Client: A phenylalanine in one loop of my target sits amid the side chains of my nanobody. The target is a CspA family cold shock protein from Actinomycetes.

Target sequence: MTQGTVKWFSGAKGFGFITPAGGGRDLFVHHSEVQDYDFTGLADNLAVEFEVSEGQKGPQAKSVRVL

Starting nanobody: QVQLQESGGGLVAAGGSLRLSCAASGNIFNIKVAGWYRQAPGKERELVASIKSSGTTYYADSVKGRFTISRDNAKNTVYLAMASLKPEDTAVYYCAAITRKPPGETYPGPSGGMYWGQGTQVTVSS

Consultant: That is target Phe39, numbering each chain sequentially rather than by an antibody scheme. All structures and outcomes here are computed predictions, untested by experiment. Binder Val33, Tyr37, Leu47, Ser50, Ala96, Ile98 and Met114 surround its ring. Nearby, binder Lys52 forms a salt bridge with target Asp36, while CDR3 reaches across to target Phe15, Phe28 and His30.

Client: What does Ala34Val in CDR1 do?

Consultant: It ranks about the same, so the starting design remains the template, the best so far on which each variant is built. Both side chains only graze target Phe39.

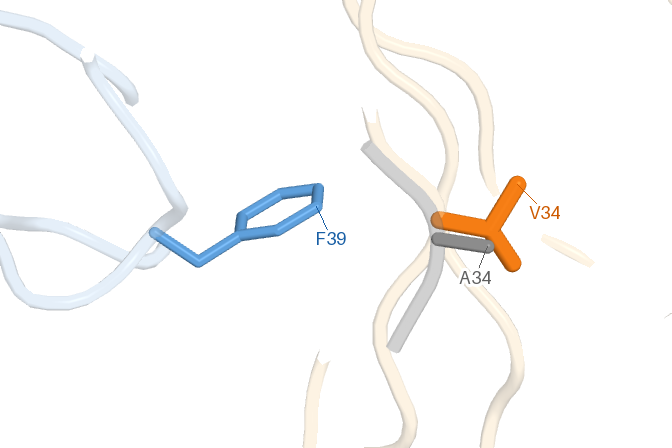
Ala34Val beside target Phe39, with the old side chain gray, the new one orange and target residues blue. Dashes in these pictures mark polar contacts in a single prediction; the description keeps to bonds found in a majority of the models.

Client: And Pro110Gly in CDR3?

Consultant: Predicted binding is essentially unchanged, and proline stays. It rests against target Phe15 and Phe28, with a backbone hydrogen bond to His30, whereas glycine hardly reaches them. The contacts don't explain why that loss is tolerated.

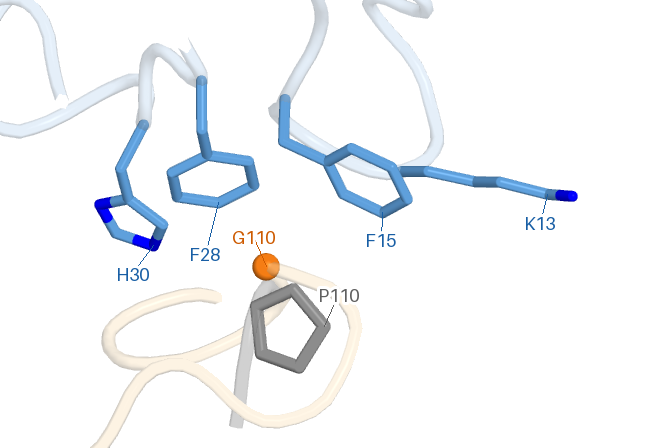
Pro110Gly with target Lys13, Phe15, Phe28 and His30.

Client: What about Val33Leu in CDR1?

Consultant: This variant is predicted to bind more tightly and becomes the template. Leucine keeps valine's contacts with target Asp38 and Phe39 and also reaches target Tyr37. The longer hydrophobic side chain probably fills the space along this loop more completely.

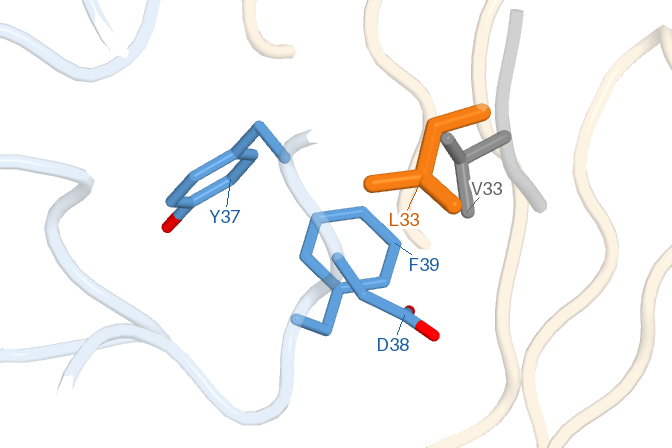
Val33Leu with target Tyr37, Asp38 and Phe39.

Client: And Leu33Tyr at the same position?

Consultant: It ranks far worse, so leucine stays. Where leucine fits against target Tyr37, Asp38 and Phe39, tyrosine leaves the nanobody without a reliably predicted placement. Its rigid ring may be too bulky.

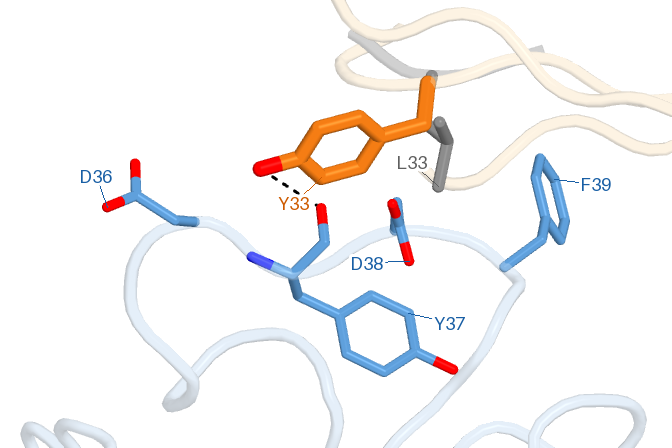
Leu33Tyr with target Asp36, Tyr37, Asp38 and Phe39.

Client: How does Gly112Arg in CDR3 fare?

Consultant: It ranks level with the template and is not kept. Arginine retains glycine's backbone hydrogen bond to target His31, adds one to His30 and leans against that residue. Other CDR3 contacts appear, but binder Lys52 loses its hydrogen bond to the target Asp36 backbone, so gains and losses may cancel.

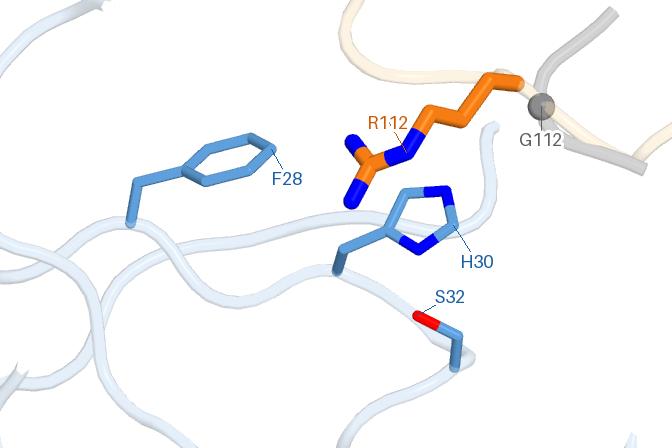
Gly112Arg with target Phe28, His30 and Ser32.

Client: What about Ala97Gly, also in CDR3?

Consultant: The ranking hardly moves, and alanine stays. With or without its methyl group, this position only brushes target Phe39.

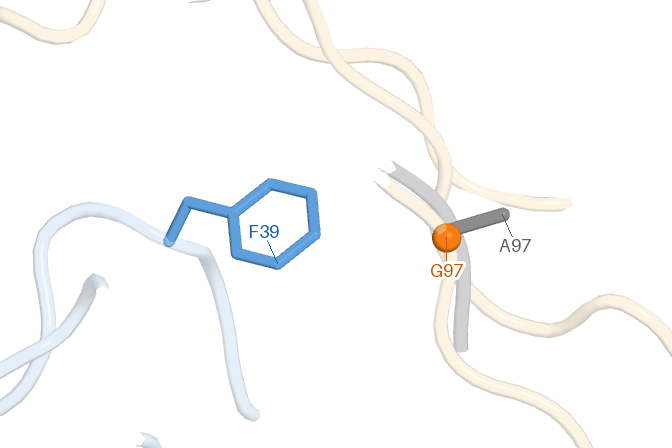
Ala97Gly beside target Phe39.

Client: And Ala34Pro?

Consultant: Predicted binding is far weaker, so it is dropped. Alanine scarcely meets target Phe39, yet with proline no dependable complex emerges. Proline restricts the backbone and removes its amide hydrogen, which may distort the structure beside binder Leu33.

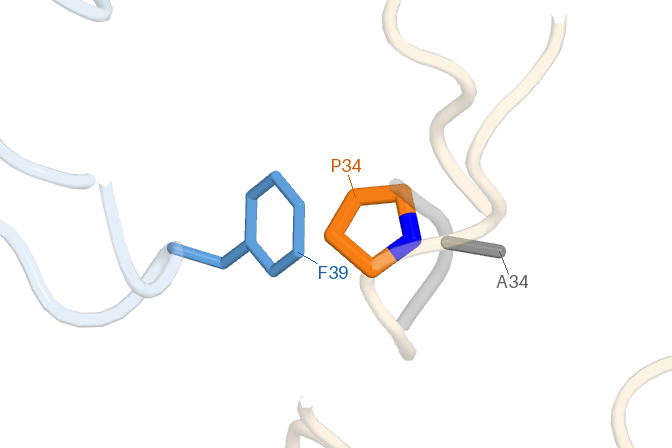
Ala34Pro beside target Phe39.

Client: Suppose Ala34Phe comes with Ser50Glu in CDR2?

Consultant: The pair ranks worse, leaving the template as it is. Position 34 still only grazes target Phe39. Serine's hydrogen bond to target Asp38 gives way to a glutamate that contacts Phe39 but puts negative charge beside Asp38. Binder Lys52 also switches its salt bridge from target Asp36 to Asp38. Repulsion is a plausible cause, though neither mutation is isolated.

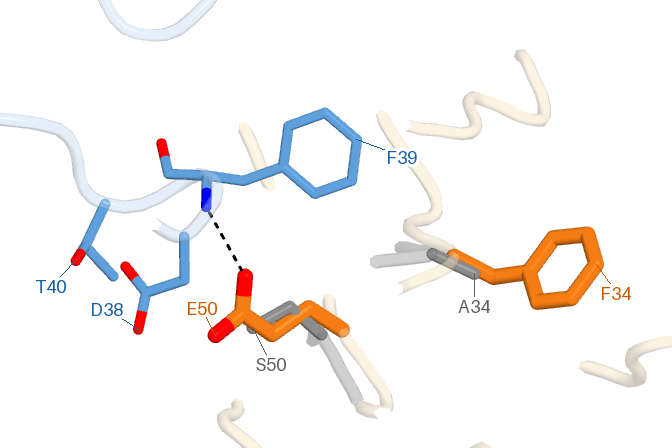
Ser50Glu and Ala34Phe with target Asp38, Phe39 and Thr40.

Client: What does Lys101Arg in CDR3 do?

Consultant: It ranks better and joins the template. Lysine has no lasting target contact, and arginine just brushes target Ser32. The benefit may be indirect, through how the loop settles: binder Pro110 now lies against target Phe15 and Phe28, and binder Ser111 hydrogen-bonds to the target Lys13 backbone.

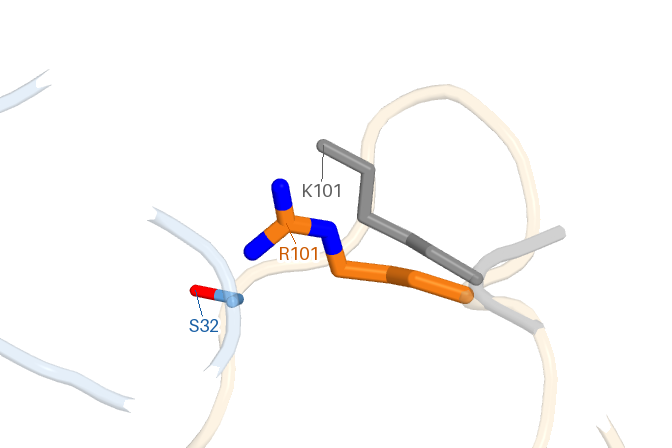
Lys101Arg beside target Ser32.

Client: And Ala34Asn together with Met114Leu in CDR3?

Consultant: Tighter binding is predicted, and both carry forward. Asparagine, like alanine, hardly meets target Phe39. Leucine keeps methionine's contacts with target Lys13 and Phe39 but gives up Ala12 and His31. Binder Tyr37 gains a hydrogen bond to the target Gly11 backbone, and binder Arg101 pairs with target Glu33, although near the positive Lys62. The shorter, branched leucine may fit more neatly, but the credit belongs to the pair.

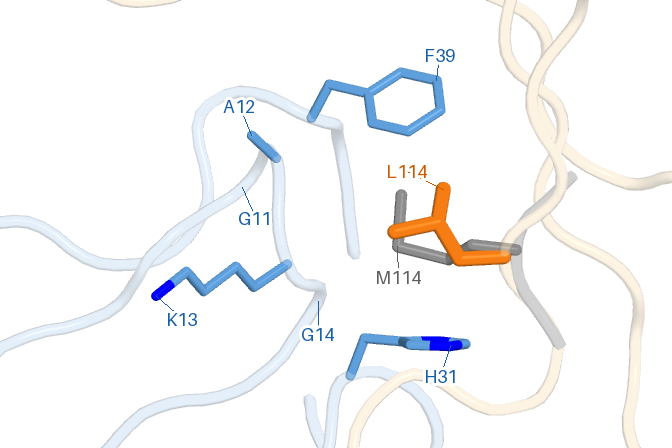
Met114Leu with target Gly11 through Gly14, His31 and Phe39.

Client: How about Ile98Val with Pro110Trp, both in CDR3?

Consultant: That variant is expected to bind more weakly and is set aside. Valine still meets target Phe39 but loses isoleucine's contacts with target His31 and Tyr37. Tryptophan adds target Phe17 to proline's Phe15 and Phe28. Lost packing at 98 may outweigh the added aromatic contact, but either mutation could be responsible.

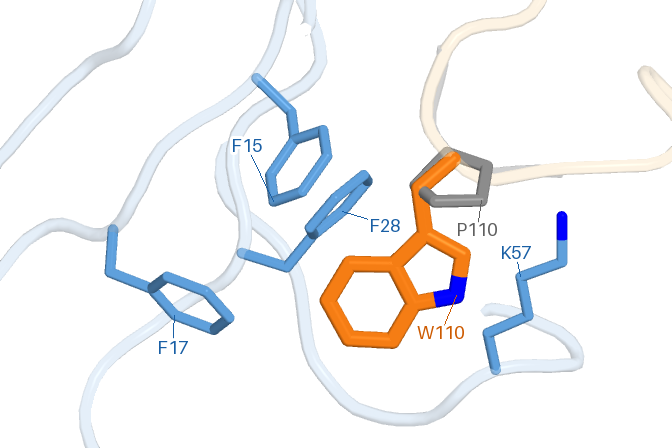
Pro110Trp with target Phe15, Phe17, Phe28 and Lys57.

Client: And Ile28Thr in CDR1?

Consultant: It makes no appreciable difference to the ranking, so isoleucine stays. Neither residue makes sustained contact with the target.

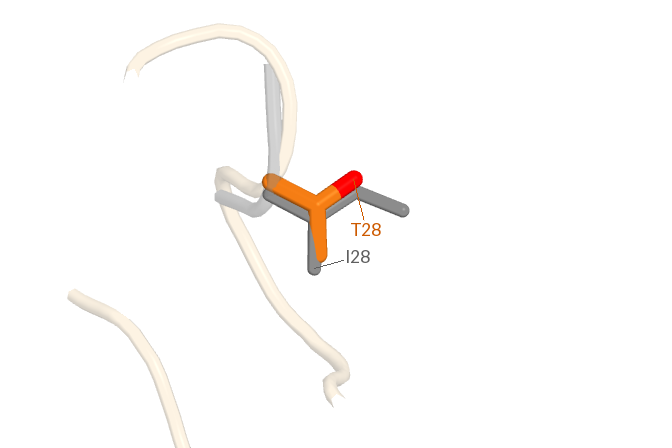
Ile28Thr, with no target residue near enough to draw.

Client: What happens with Leu33Phe?

Consultant: It ranks far worse and is discarded. Leucine's fit along the target's Phe39 loop gives way to an uncertain placement. Phenylalanine lacks tyrosine's hydroxyl, which suggests that the ring itself is the trouble.

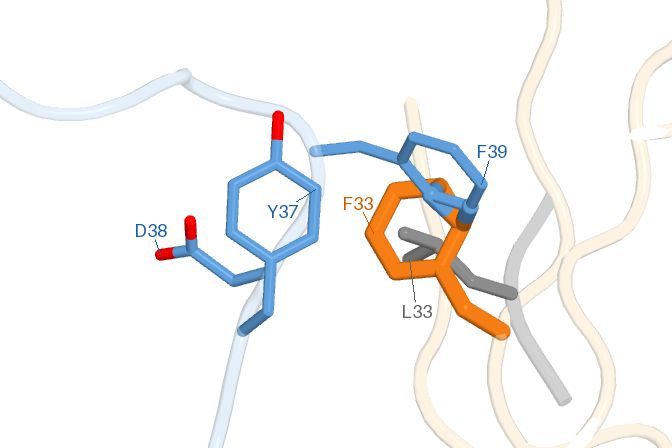
Leu33Phe with target Tyr37, Asp38 and Phe39.

Client: And Leu33Tyr on the current template?

Consultant: Again, predicted binding is far weaker, and leucine remains. No trustworthy arrangement replaces its contacts, so the intervening mutations apparently make no room for a ring.

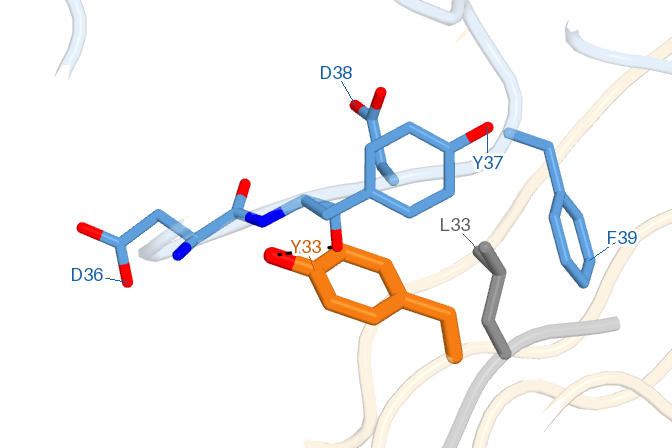
Leu33Tyr with target Asp36 through Phe39.

Client: What if Leu33Val and Leu114Met restore those starting residues?

Consultant: The variant ranks far worse, so both leucines stay. Valine loses target Tyr37, while methionine trades target Lys13 for His31. The salt bridge from binder Lys52 to target Asp36 also disappears, as does the contact of binder Ile98 with target His31. This agrees with the earlier gain from Val33Leu, without showing how much position 114 contributes.

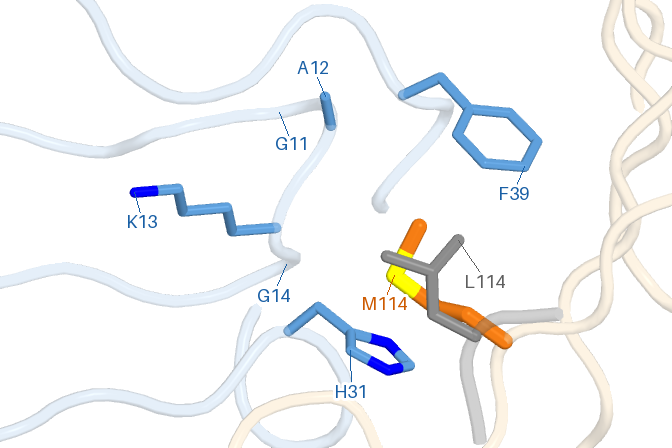
Leu114Met with target Gly11 through Gly14, His31 and Phe39.

Client: How does Glu105Tyr in CDR3 fare?

Consultant: It is predicted to bind more tightly and becomes the template. Neither residue holds a target contact, but binder Pro108 gains a backbone hydrogen bond to target Lys57. The loop may shift favorably, though direct contacts don't explain the result.

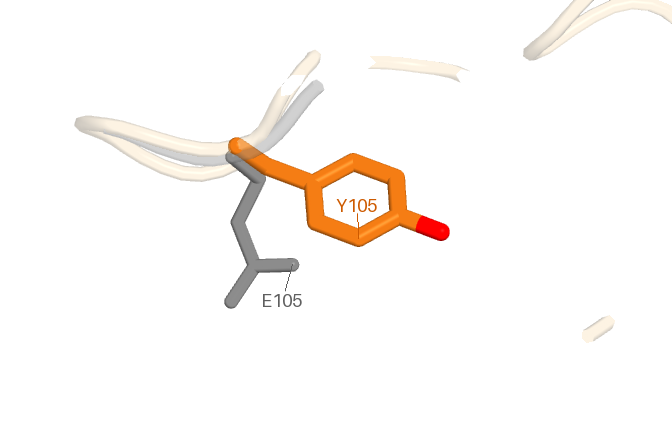
Glu105Tyr, with no target residue near enough to draw.

Client: And Asn34Gly with Tyr107Lys in CDR3?

Consultant: Together they rank far worse, and neither is kept. Position 34 still just skims target Phe39, while lysine loses tyrosine's packing against target His30. Hydrogen bonds from binder Tyr37, Lys52 and Arg101 vanish too. Losing the ring, loosening the backbone with glycine, or both could unsettle the interface.

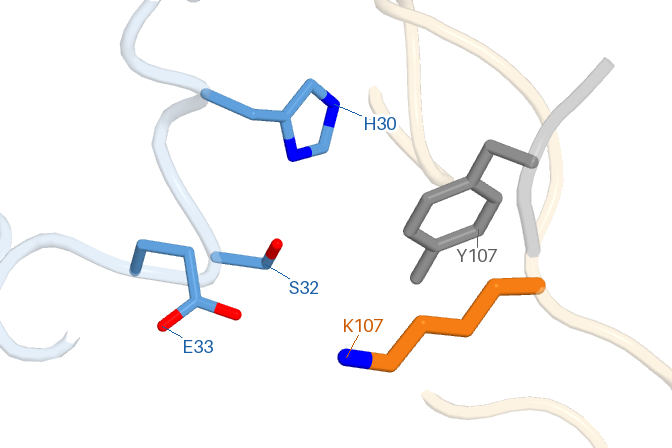
Tyr107Lys with target His30, Ser32 and Glu33.

Client: What about Leu33Trp with Ala97Thr?

Consultant: Far weaker binding is predicted, so the template stands. Leucine lines the target's Phe39 loop and alanine only brushes it, but their replacements give no credible complex to inspect. Tryptophan fits the pattern of rings faring badly at 33, although threonine may contribute.

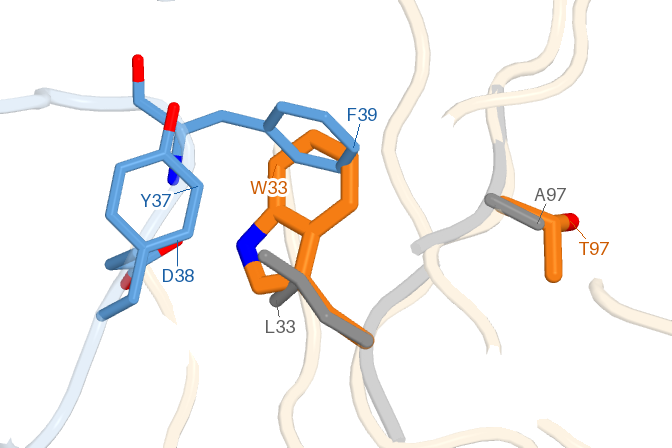
Leu33Trp and Ala97Thr laid onto the template's pose, with target Tyr37, Asp38 and Phe39.

Client: Which design is best overall?

Consultant: The one carrying Val33Leu, Ala34Asn, Lys101Arg, Glu105Tyr and Met114Leu. It ranks far better than the start, and its interface is predicted with confidence.

Its sequence is: QVQLQESGGGLVAAGGSLRLSCAASGNIFNIKLNGWYRQAPGKERELVASIKSSGTTYYADSVKGRFTISRDNAKNTVYLAMASLKPEDTAVYYCAAITRRPPGYTYPGPSGGLYWGQGTQVTVSS

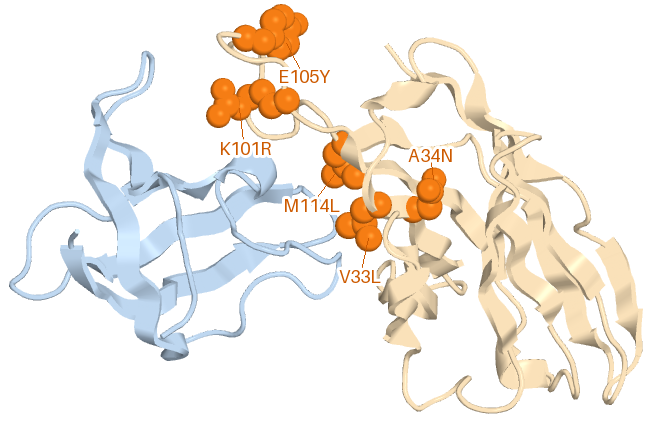
The final complex, with the target pale blue, the binder pale orange and side chains that differ from the start as orange spheres.

Client: So what does this target want from a binder?

Consultant: The predictions favor a hydrophobic cradle for target Phe39, built from binder Leu33, Ala96, Ile98 and Leu114 with framework Tyr37 and Leu47. Position 33 is the clearest case, with leucine ahead of valine and far ahead of aromatic rings. Beside the cradle, target Asp38 and Asp36 appear to suit a small hydrogen-bond donor and a positive charge, supplied by binder Ser50 and Lys52.

Along CDR3, the favored design pairs Arg101 with target Glu33, rests Tyr107 on target His30 and lays Pro110 over target Phe15 and Phe28, although glycine is tolerated at 110. Backbone hydrogen bonds secure this loop, and binder Tyr105 seems to help indirectly.

The predictions argue against rings at binder position 33 and proline at 34. Less certainly, since the evidence comes from paired mutations, they also discourage an acid at 50, a smaller side chain at 98 and losing the ring at 107.